Designing a minibinder against a Flavobacterium YcxB-like protein

The target, a YcxB-like protein: MTSKTKKYIIENLKWPITNLDYLGKYFIMFFPFIMIYAGLGKSTDNNVELNLIGAGIISFIYIIYRIESERKFRELLFKKDLSTLEIGKLLEKNGWILTNWSDGVIQLRTNSSYSYESQTVTIIRITKEKILVNTQPNGRPPFTFFKDKLNYNQVKSVLNN

The starting binder, 80 residues long: SEEERKKAQKKFLKLMIKAYKVFKKITSKETQLELIRIIIEIVEVIIKVLEKRGDKLAKKLAKILKKVLKVLEEQEKEIQ

The predicted pose of the binder on its target:
């Protein structure tokens, strides 16, 4: 992570949009667009065709909101006297893989499962008692779904127990 | 009408093909900007179709999509 990107995240509490690989995320939009295209071809007074267009639109709306939600860094308060690297090592003991560490920044890879590839958790140290936490997908699926919240809660649990 | 729906469908397909051609290019800031602009045009086509249909569900979806369009325009600004 560059110093410029770190500064942007601290100031804005989100990833710069140009720093994320949106091409993979935009590719998944072809599925709802295909649904809308098919519905447009048969959209008359038939509720089935409106349901198809509606389902495509709802899926598209979900994708856009997840992209914006997953950019955000969440603040986490903790009381333990730990260095940033010590936070990373503690999370490693709880099953994650420390993949990168630098001045006040650590990145960890979560455990993969049968259904999901691992995610990347980014932690940025703000103060002695405050960090920023974010989860990004590493590939397929291109979203974290609920894993961003689960990963945040796991960091909170590890640091506050 | 069916004729207006088929016109919208053809424009939608043209925009999807255009987006696919941009997707095949090497990733860059310019490529990301081209793609988001095409997606904005796609959303505008969908909004017009929903407003013309005019039933309660279509109007509600169009209203929500106008909010999504605002989010996309903010993303476009950030890329510039």
């Amino acid at each position: 992570m560059t110093s410029k990107t770190k500064k942007y995240i601290i100031e804005n509490l989100k990833w710069p949009i140009t720093n994320l690989d949106y091409l993979g995320k935009y590719f998944i939009m072809f599925f709802p667009f295909i649904m809308i295209y098919a519905g447009l071809g048969k959209s008359t007074d038939n509720n089935v065709e409106l349901n198809l267009i509606g389902a495509g639109i709802i899926s598209f709306i979900y994708i856009i909101y997840r992209i914006e939600s997953e950019r955000k860094f969440r603040e986490l308060l903790f009381k333990k006297d730990l260095s940033t690297l010590e936070i990373g090592k503690l999370l490693e003991k709880n099953g994650w893989i420390l993949t990168n560490w630098s001045d006040g920044v650590i990145q960890l890879r979560t455990n993969s499962s049968y259904s999901y590839e691992s995610q990347t958790v980014t932690i940025i140290r703000i103060t002695k008692e405050k960090i920023l936490v974010n989860t990004q997908p590493n590939g397929r699926p291109p979203f974290t779904f609920f894993k961003d919240k689960l990963n945040y809660n796991q960091v909170k649990s590890v640091l506050n127990n | 009408s069916e004729e207006e729906r088929k016109k919208a469908q053809k424009k939608f397909l043209k925009l999807m093909i255009k987006a696919y051609k941009v997707f095949k290019k090497i990733t860059s800031k310019e490529t990301q900007l081209e793609l988001i602009r095409i997606i904005i045009e796609i959303v505008e086509v969908i909004i017009k179709v929903l407003e013309k249909r005019g039933d309660k569900l279509a109007k509600k979806l169009a209203k929500i999509l106008k909010k999504v369009l605002k989010v996309l325009e903010e993303q476009e600004k950030e890329i510039q």

The site is a mostly helical, hydrophobic surface that includes the target's Y22, Y26, F30, F33, Y37 and F60, along with charged K14, E49, E68 and R71. The three-helix starting binder has no reliable pose on the target. All structures and binding effects here are computed, not measured.

1. R53M in binder helix 2 and I64W in helix 3 replace residues with no established contacts. Does the modelled complex tighten or loosen? Result: It loosens. There is still no reliable pose to explain why.

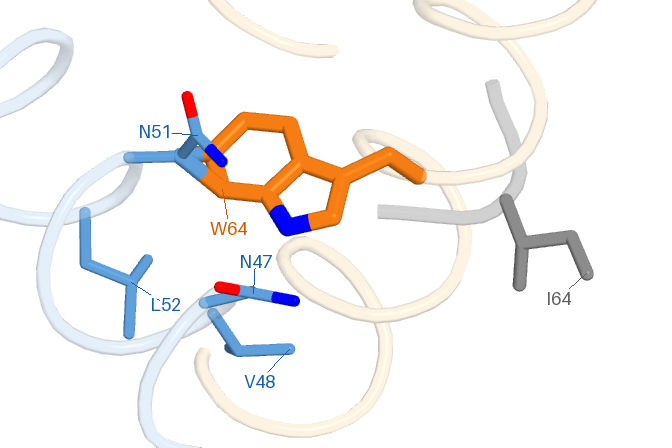
An overlay shows I64W, with the old side chain gray, the new one orange, and target N47, V48, N51 and L52 blue. Each close-up shows one of several predicted models, with close polar atoms joined by dashes; some don't hold up in repeat predictions, and the text doesn't count them.

2. F23I in helix 1 and Q32Y in helix 2 also edit the starting binder. Is predicted affinity enhanced, reduced or unchanged? Result: About unchanged, so neither edit stays. Binder I23 meets target L23, Y26 and F30, and binder Y32 meets target Y22, yet these contacts bring no clear advantage.

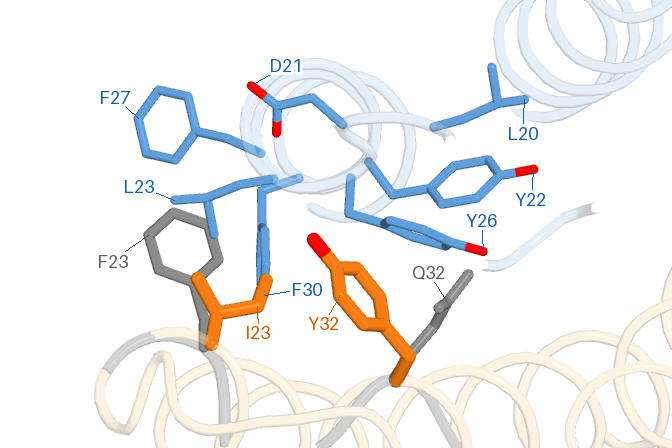
Q32Y and F23I appear with target Y22, L23, Y26 and F30.

3. D55N in a loop and L65D in helix 3 alter positions with no known partners. What is the predicted effect on binding? Result: Unfavourable. The pose remains uncertain, though aspartate, charged and poor at forming helices, may destabilise the binder.

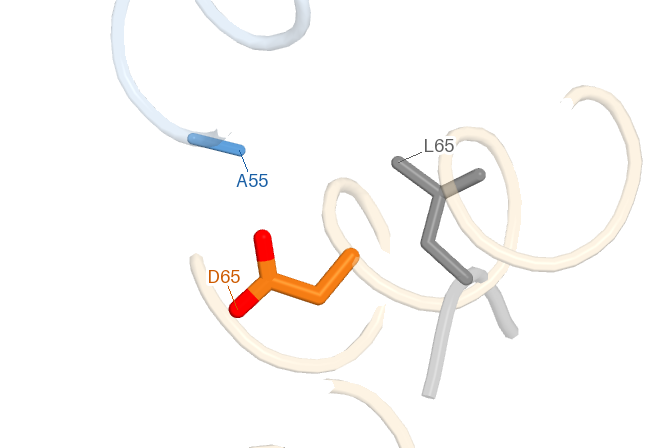
An overlay shows L65D near target A55.

4. Q32M in helix 2 and L57Q in helix 3 again edit the unplaced starting binder. Is the modelled complex tighter or looser? Result: Tighter, making this the best design so far. Binder M32 rests against target T18 and Y22, while binder Q57 grazes target L50. Flexible, nonpolar methionine may suit the tyrosine ring, but neither edit is tested alone.

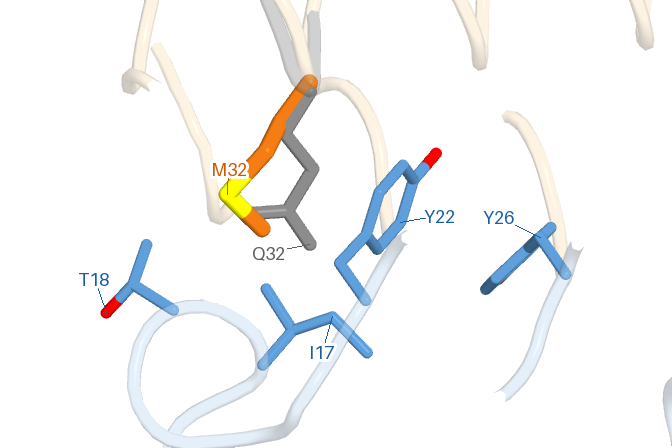
Q32M appears with target I17, T18, Y22 and Y26.

5. Q9T shortens a helix 1 glutamine that touches target Y37 and L40 and hydrogen-bonds to the Y37 backbone. L65Y enlarges a leucine against target I57, F60 and I61. How does predicted affinity change? Result: It falls sharply. No dependable pose remains; threonine may fall short, or tyrosine may crowd the hydrophobic patch.

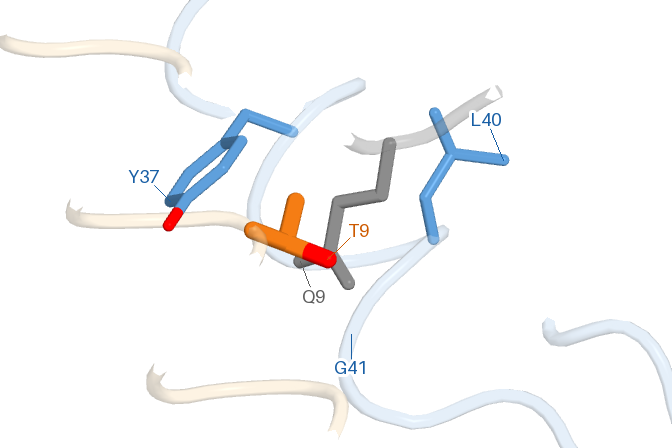
An overlay shows Q9T with target Y37, L40 and G41.

6. L35F replaces a helix 2 leucine lying against target Y26. What happens to predicted binding? Result: It improves, and the edit stays. Binder F35 reaches both Y26 and F30 of the target. Aromatic packing plausibly outweighs the contacts lost by binder T27, I39 and I46.

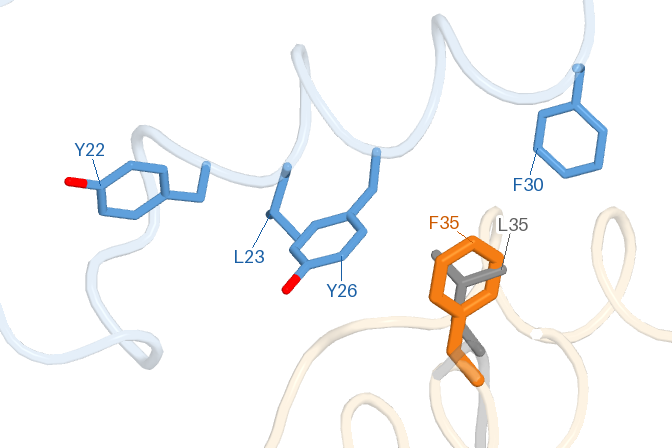
L35F appears with target Y22, L23, Y26 and F30.

7. Y20F removes a hydroxyl from a helix 1 ring touching target F30. V68I enlarges a helix 3 valine against target F60, I61 and I64. Does the modelled complex tighten or loosen? Result: It tightens, and both edits stay. Binder F20 keeps target F30, binder I68 loses only target F60, and binder F23 gains target Y26. A better hydrophobic fit is possible, though the contacts hardly explain the gain.

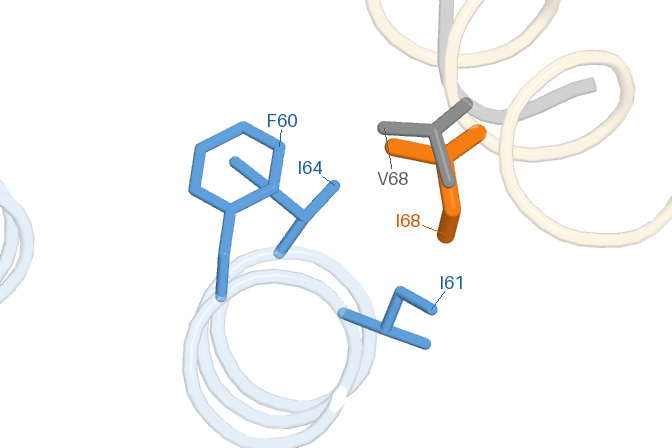
V68I appears with target F60, I61 and I64.

8. Q9K replaces the glutamine touching target Y37 and L40, and F23L replaces a ring against target L23, Y26, F27 and F30. I79V trims a helix 3 residue on target I17. Is predicted affinity enhanced, reduced or unchanged? Result: Enhanced, and all three carry forward. Binder K9 loses the backbone hydrogen bond but adds target G41, while binder V79 keeps target I17. Binder L23, I26 and M32 all gain target Y22, suggesting closer seating there, though no single edit can take the credit.

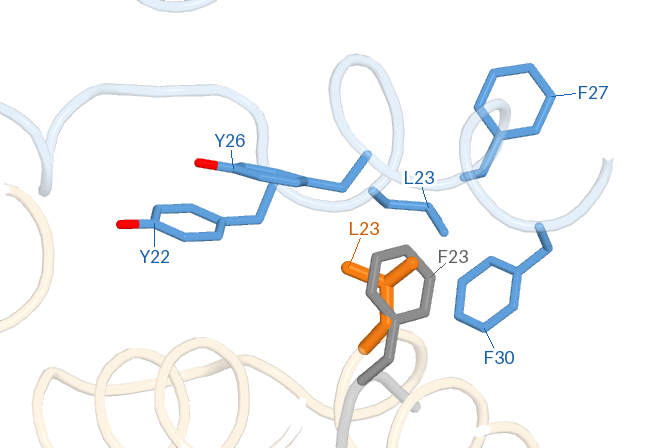
F23L appears with target Y22, L23, Y26, F27 and F30.

9. R5Q replaces a helix 1 arginine that salt-bridges target E49, hydrogen-bonds to the target's L40 backbone and touches its T44. M16K, in the same helix, replaces a methionine against target F33 and I34. What is the predicted effect on binding? Result: Strongly unfavourable. The pose becomes uncertain, perhaps because the salt bridge disappears or lysine brings charge into a nonpolar patch.

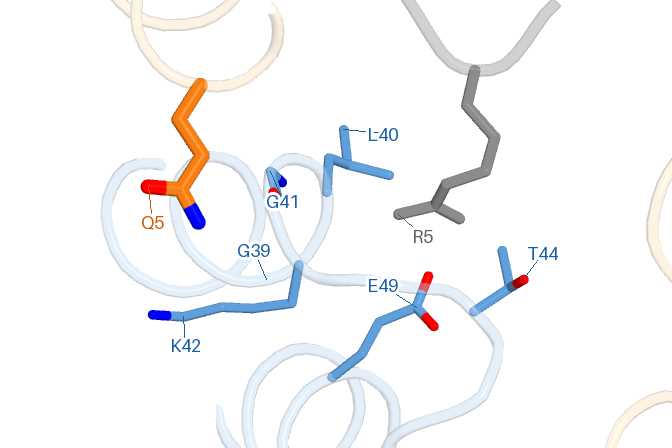
An overlay shows R5Q with target L40, T44 and E49.

10. R5H replaces that same partner of target E49, and K9W replaces the lysine along target Y37, L40 and G41. Is the modelled complex tighter or looser? Result: Much looser, with no settled pose. Histidine lacks arginine's reach and dependable charge, and tryptophan may be too bulky.

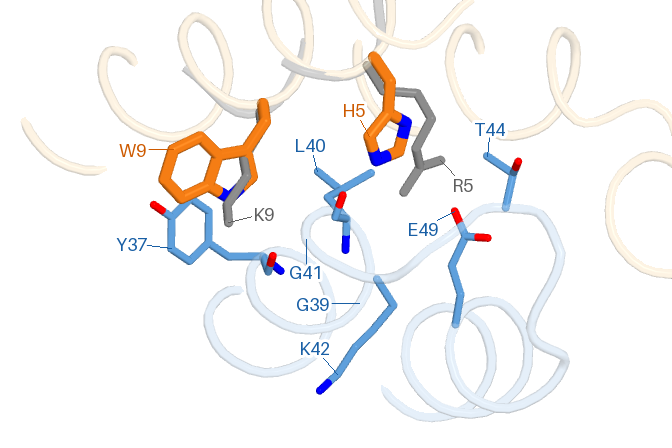
An overlay shows R5H and K9W with target Y37, L40, G41 and E49.

11. In helix 2, I46Y replaces a residue against target I36 and I57, and L50F replaces one that only brushes target L50, I53 and I57. How does predicted affinity change? Result: It drops steeply. The binder cannot be placed reliably, possibly because the added rings overfill the space.

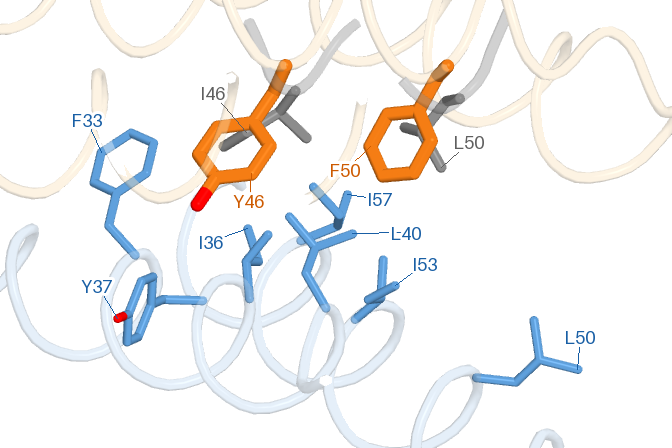
I46Y and L50F appear with target I36, L50, I53 and I57.

12. F35L removes a ring now touching target Y22 and Y26, and V79L enlarges the valine on target I17. What happens to predicted binding? Result: It suffers greatly, leaving no clear pose. Lost aromatic packing would agree with design 6, but earlier designs dock with binder L35, so V79L may contribute.

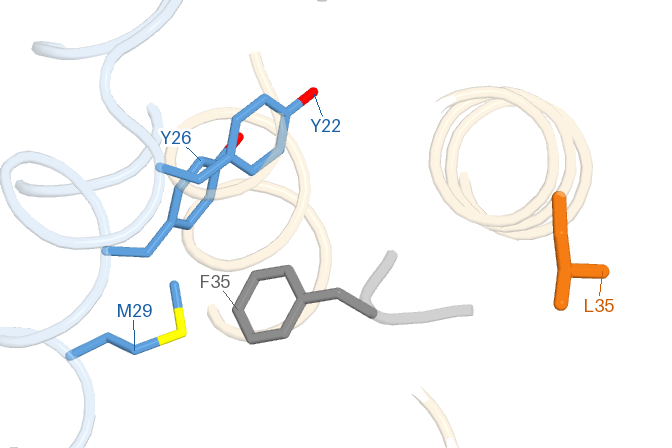
An overlay shows F35L with target Y22, Y26 and M29.

13. I46V shortens the isoleucine against target I36 and I57, and V79S makes a partner of target I17 polar. Does the modelled complex tighten or loosen? Result: It loosens greatly. No trustworthy pose emerges, and either edit could remove needed hydrophobic packing.

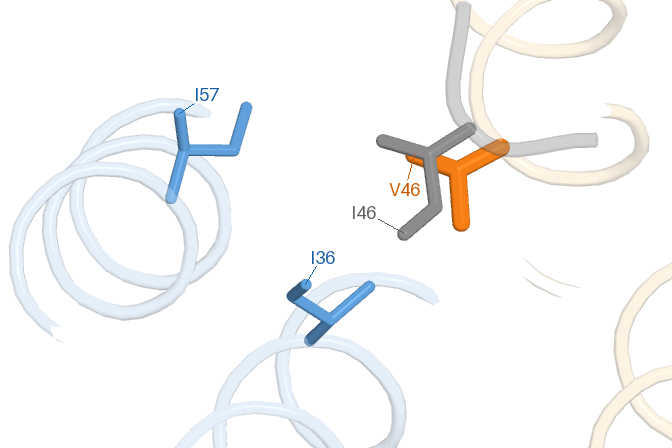
I46V appears with target I36 and I57.

14. L23Y replaces the leucine among target Y22, L23, Y26, F27 and F30. M32E replaces the methionine on target T18 and Y22. Is predicted affinity enhanced, reduced or unchanged? Result: Greatly reduced, with the pose unresolved. This largely nonpolar patch may reject tyrosine's bulk and hydroxyl, glutamate's charge, or both.

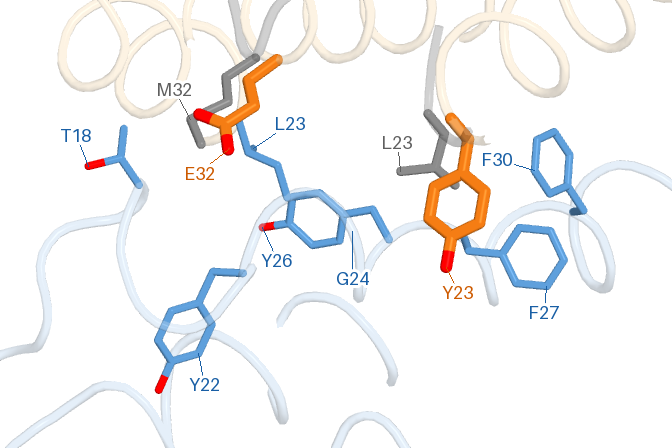
L23Y and M32E appear with target T18, Y22, Y26 and F30.

15. I42M replaces a helix 2 isoleucine against target F33. What is the predicted effect on binding? Result: Unfavourable. Methionine keeps that contact, and the binder gains others at target N46 and F60. However, binder L23 and I26 lose target Y22, and binder K29 loses target T18, suggesting a costly shift away from that patch.

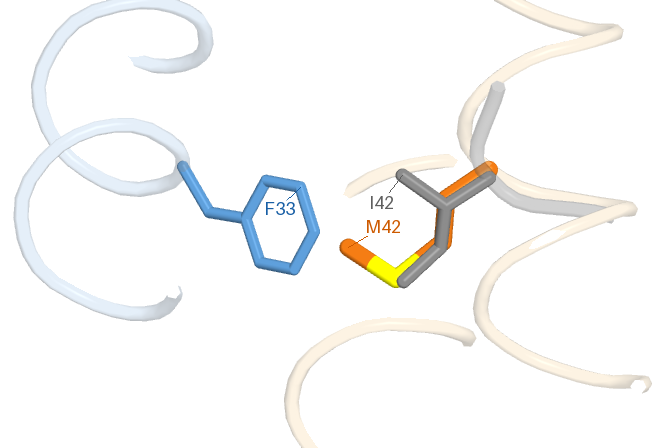
I42M appears with target F33.

16. K9Q replaces the lysine along target Y37, L40 and G41, and L23F replaces the leucine amid target Y22, L23, Y26, F27 and F30. Is the modelled complex tighter or looser? Result: Looser. Binder Q9 regains its backbone hydrogen bond, but binder F23 touches only target L23 and F27, and binder I26, M32 and F35 lose target Y22. The restored bond apparently cannot offset the lost packing.

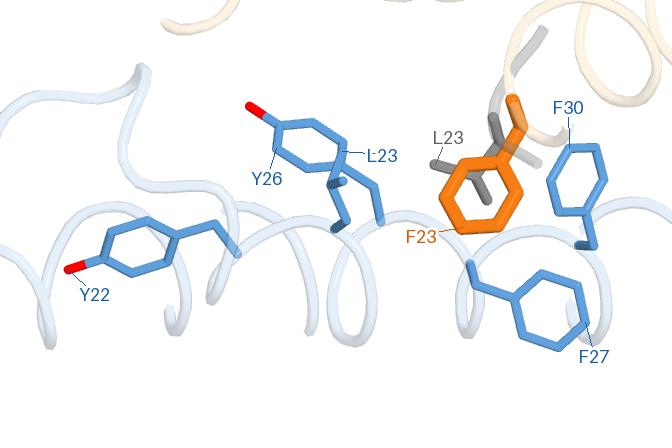
L23F appears with target Y22, L23, Y26, F27 and F30.

17. E78K reverses a helix 3 charge that salt-bridges target K14 and R71, and V79T adds a hydroxyl next door. Both old residues touch target I17. How does predicted affinity change? Result: It falls sharply, and the pose is uncertain. Charge repulsion is a likely cause, though threonine's polarity may contribute.

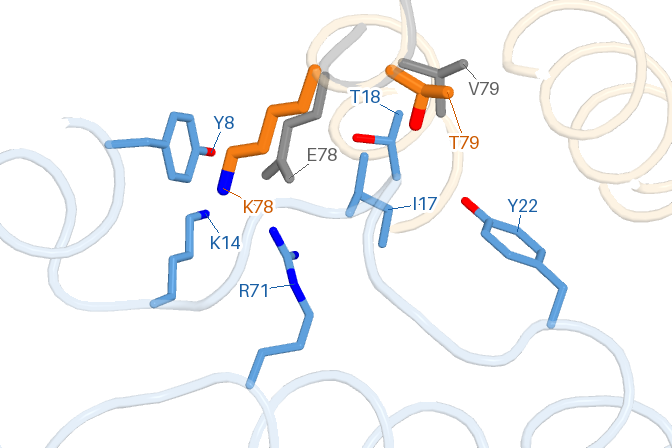
An overlay shows E78K and V79T with target K14, I17 and R71.

18. R5N shortens the arginine paired with target E49, and K9A trims the lysine along target Y37, L40 and G41. What happens to predicted binding? Result: It suffers greatly, with no dependable pose. These short, neutral residues probably cannot replace the salt bridge and packing.

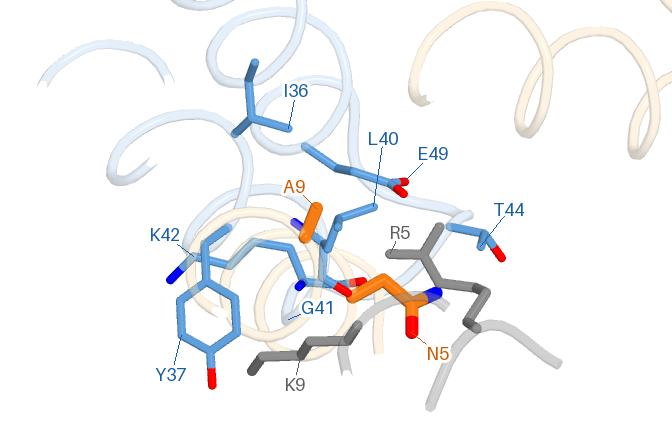
An overlay shows R5N and K9A with target Y37, L40, G41 and E49.

The overall best is design 8, which carries Q9K, Y20F, F23L, Q32M, L35F, L57Q, V68I and I79V. It has a well-defined modelled interface and is predicted to bind far better than the start.

Its sequence: SEEERKKAKKKFLKLMIKAFKVLKKITSKETMLEFIRIIIEIVEVIIKVLEKRGDKQAKKLAKILKKILKVLEEQEKEVQ

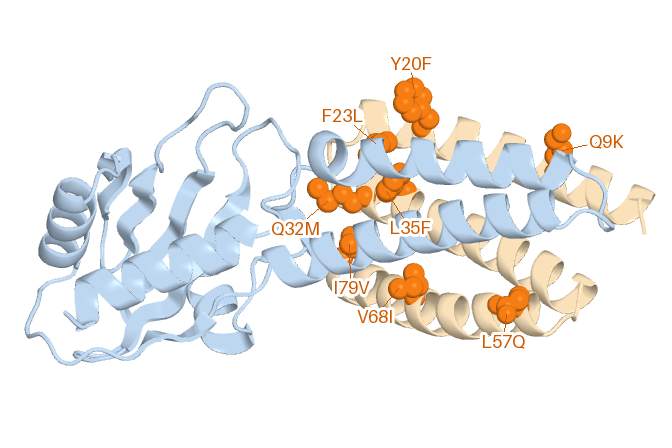
The whole final complex shows the target in pale blue, the binder in pale orange, and side chains that differ from the start as orange spheres.

The predictions favour a broad hydrophobic face flanked by complementary charges. Around target Y22, Y26 and F30, they favour binder F20, L23, M32 and F35, although only F35 is tested alone. Binder F12, M16 and I42 cover target F33, with isoleucine preferred to methionine at 42. Binder I46, L65 and I68 add aliphatic packing along target I57 to I64, and binder V79 covers target I17.

At the edges, the predictions favour binder R5 opposite target E49, binder E78 opposite target K14 and R71, and a long, flexible side chain such as lysine at binder position 9.

They discourage losing those salt bridges, putting charge at binder 16 or 32, making 79 polar, and placing aromatic rings at 23, 46, 50 or 65. These cautions come from paired edits, so each remains an inference.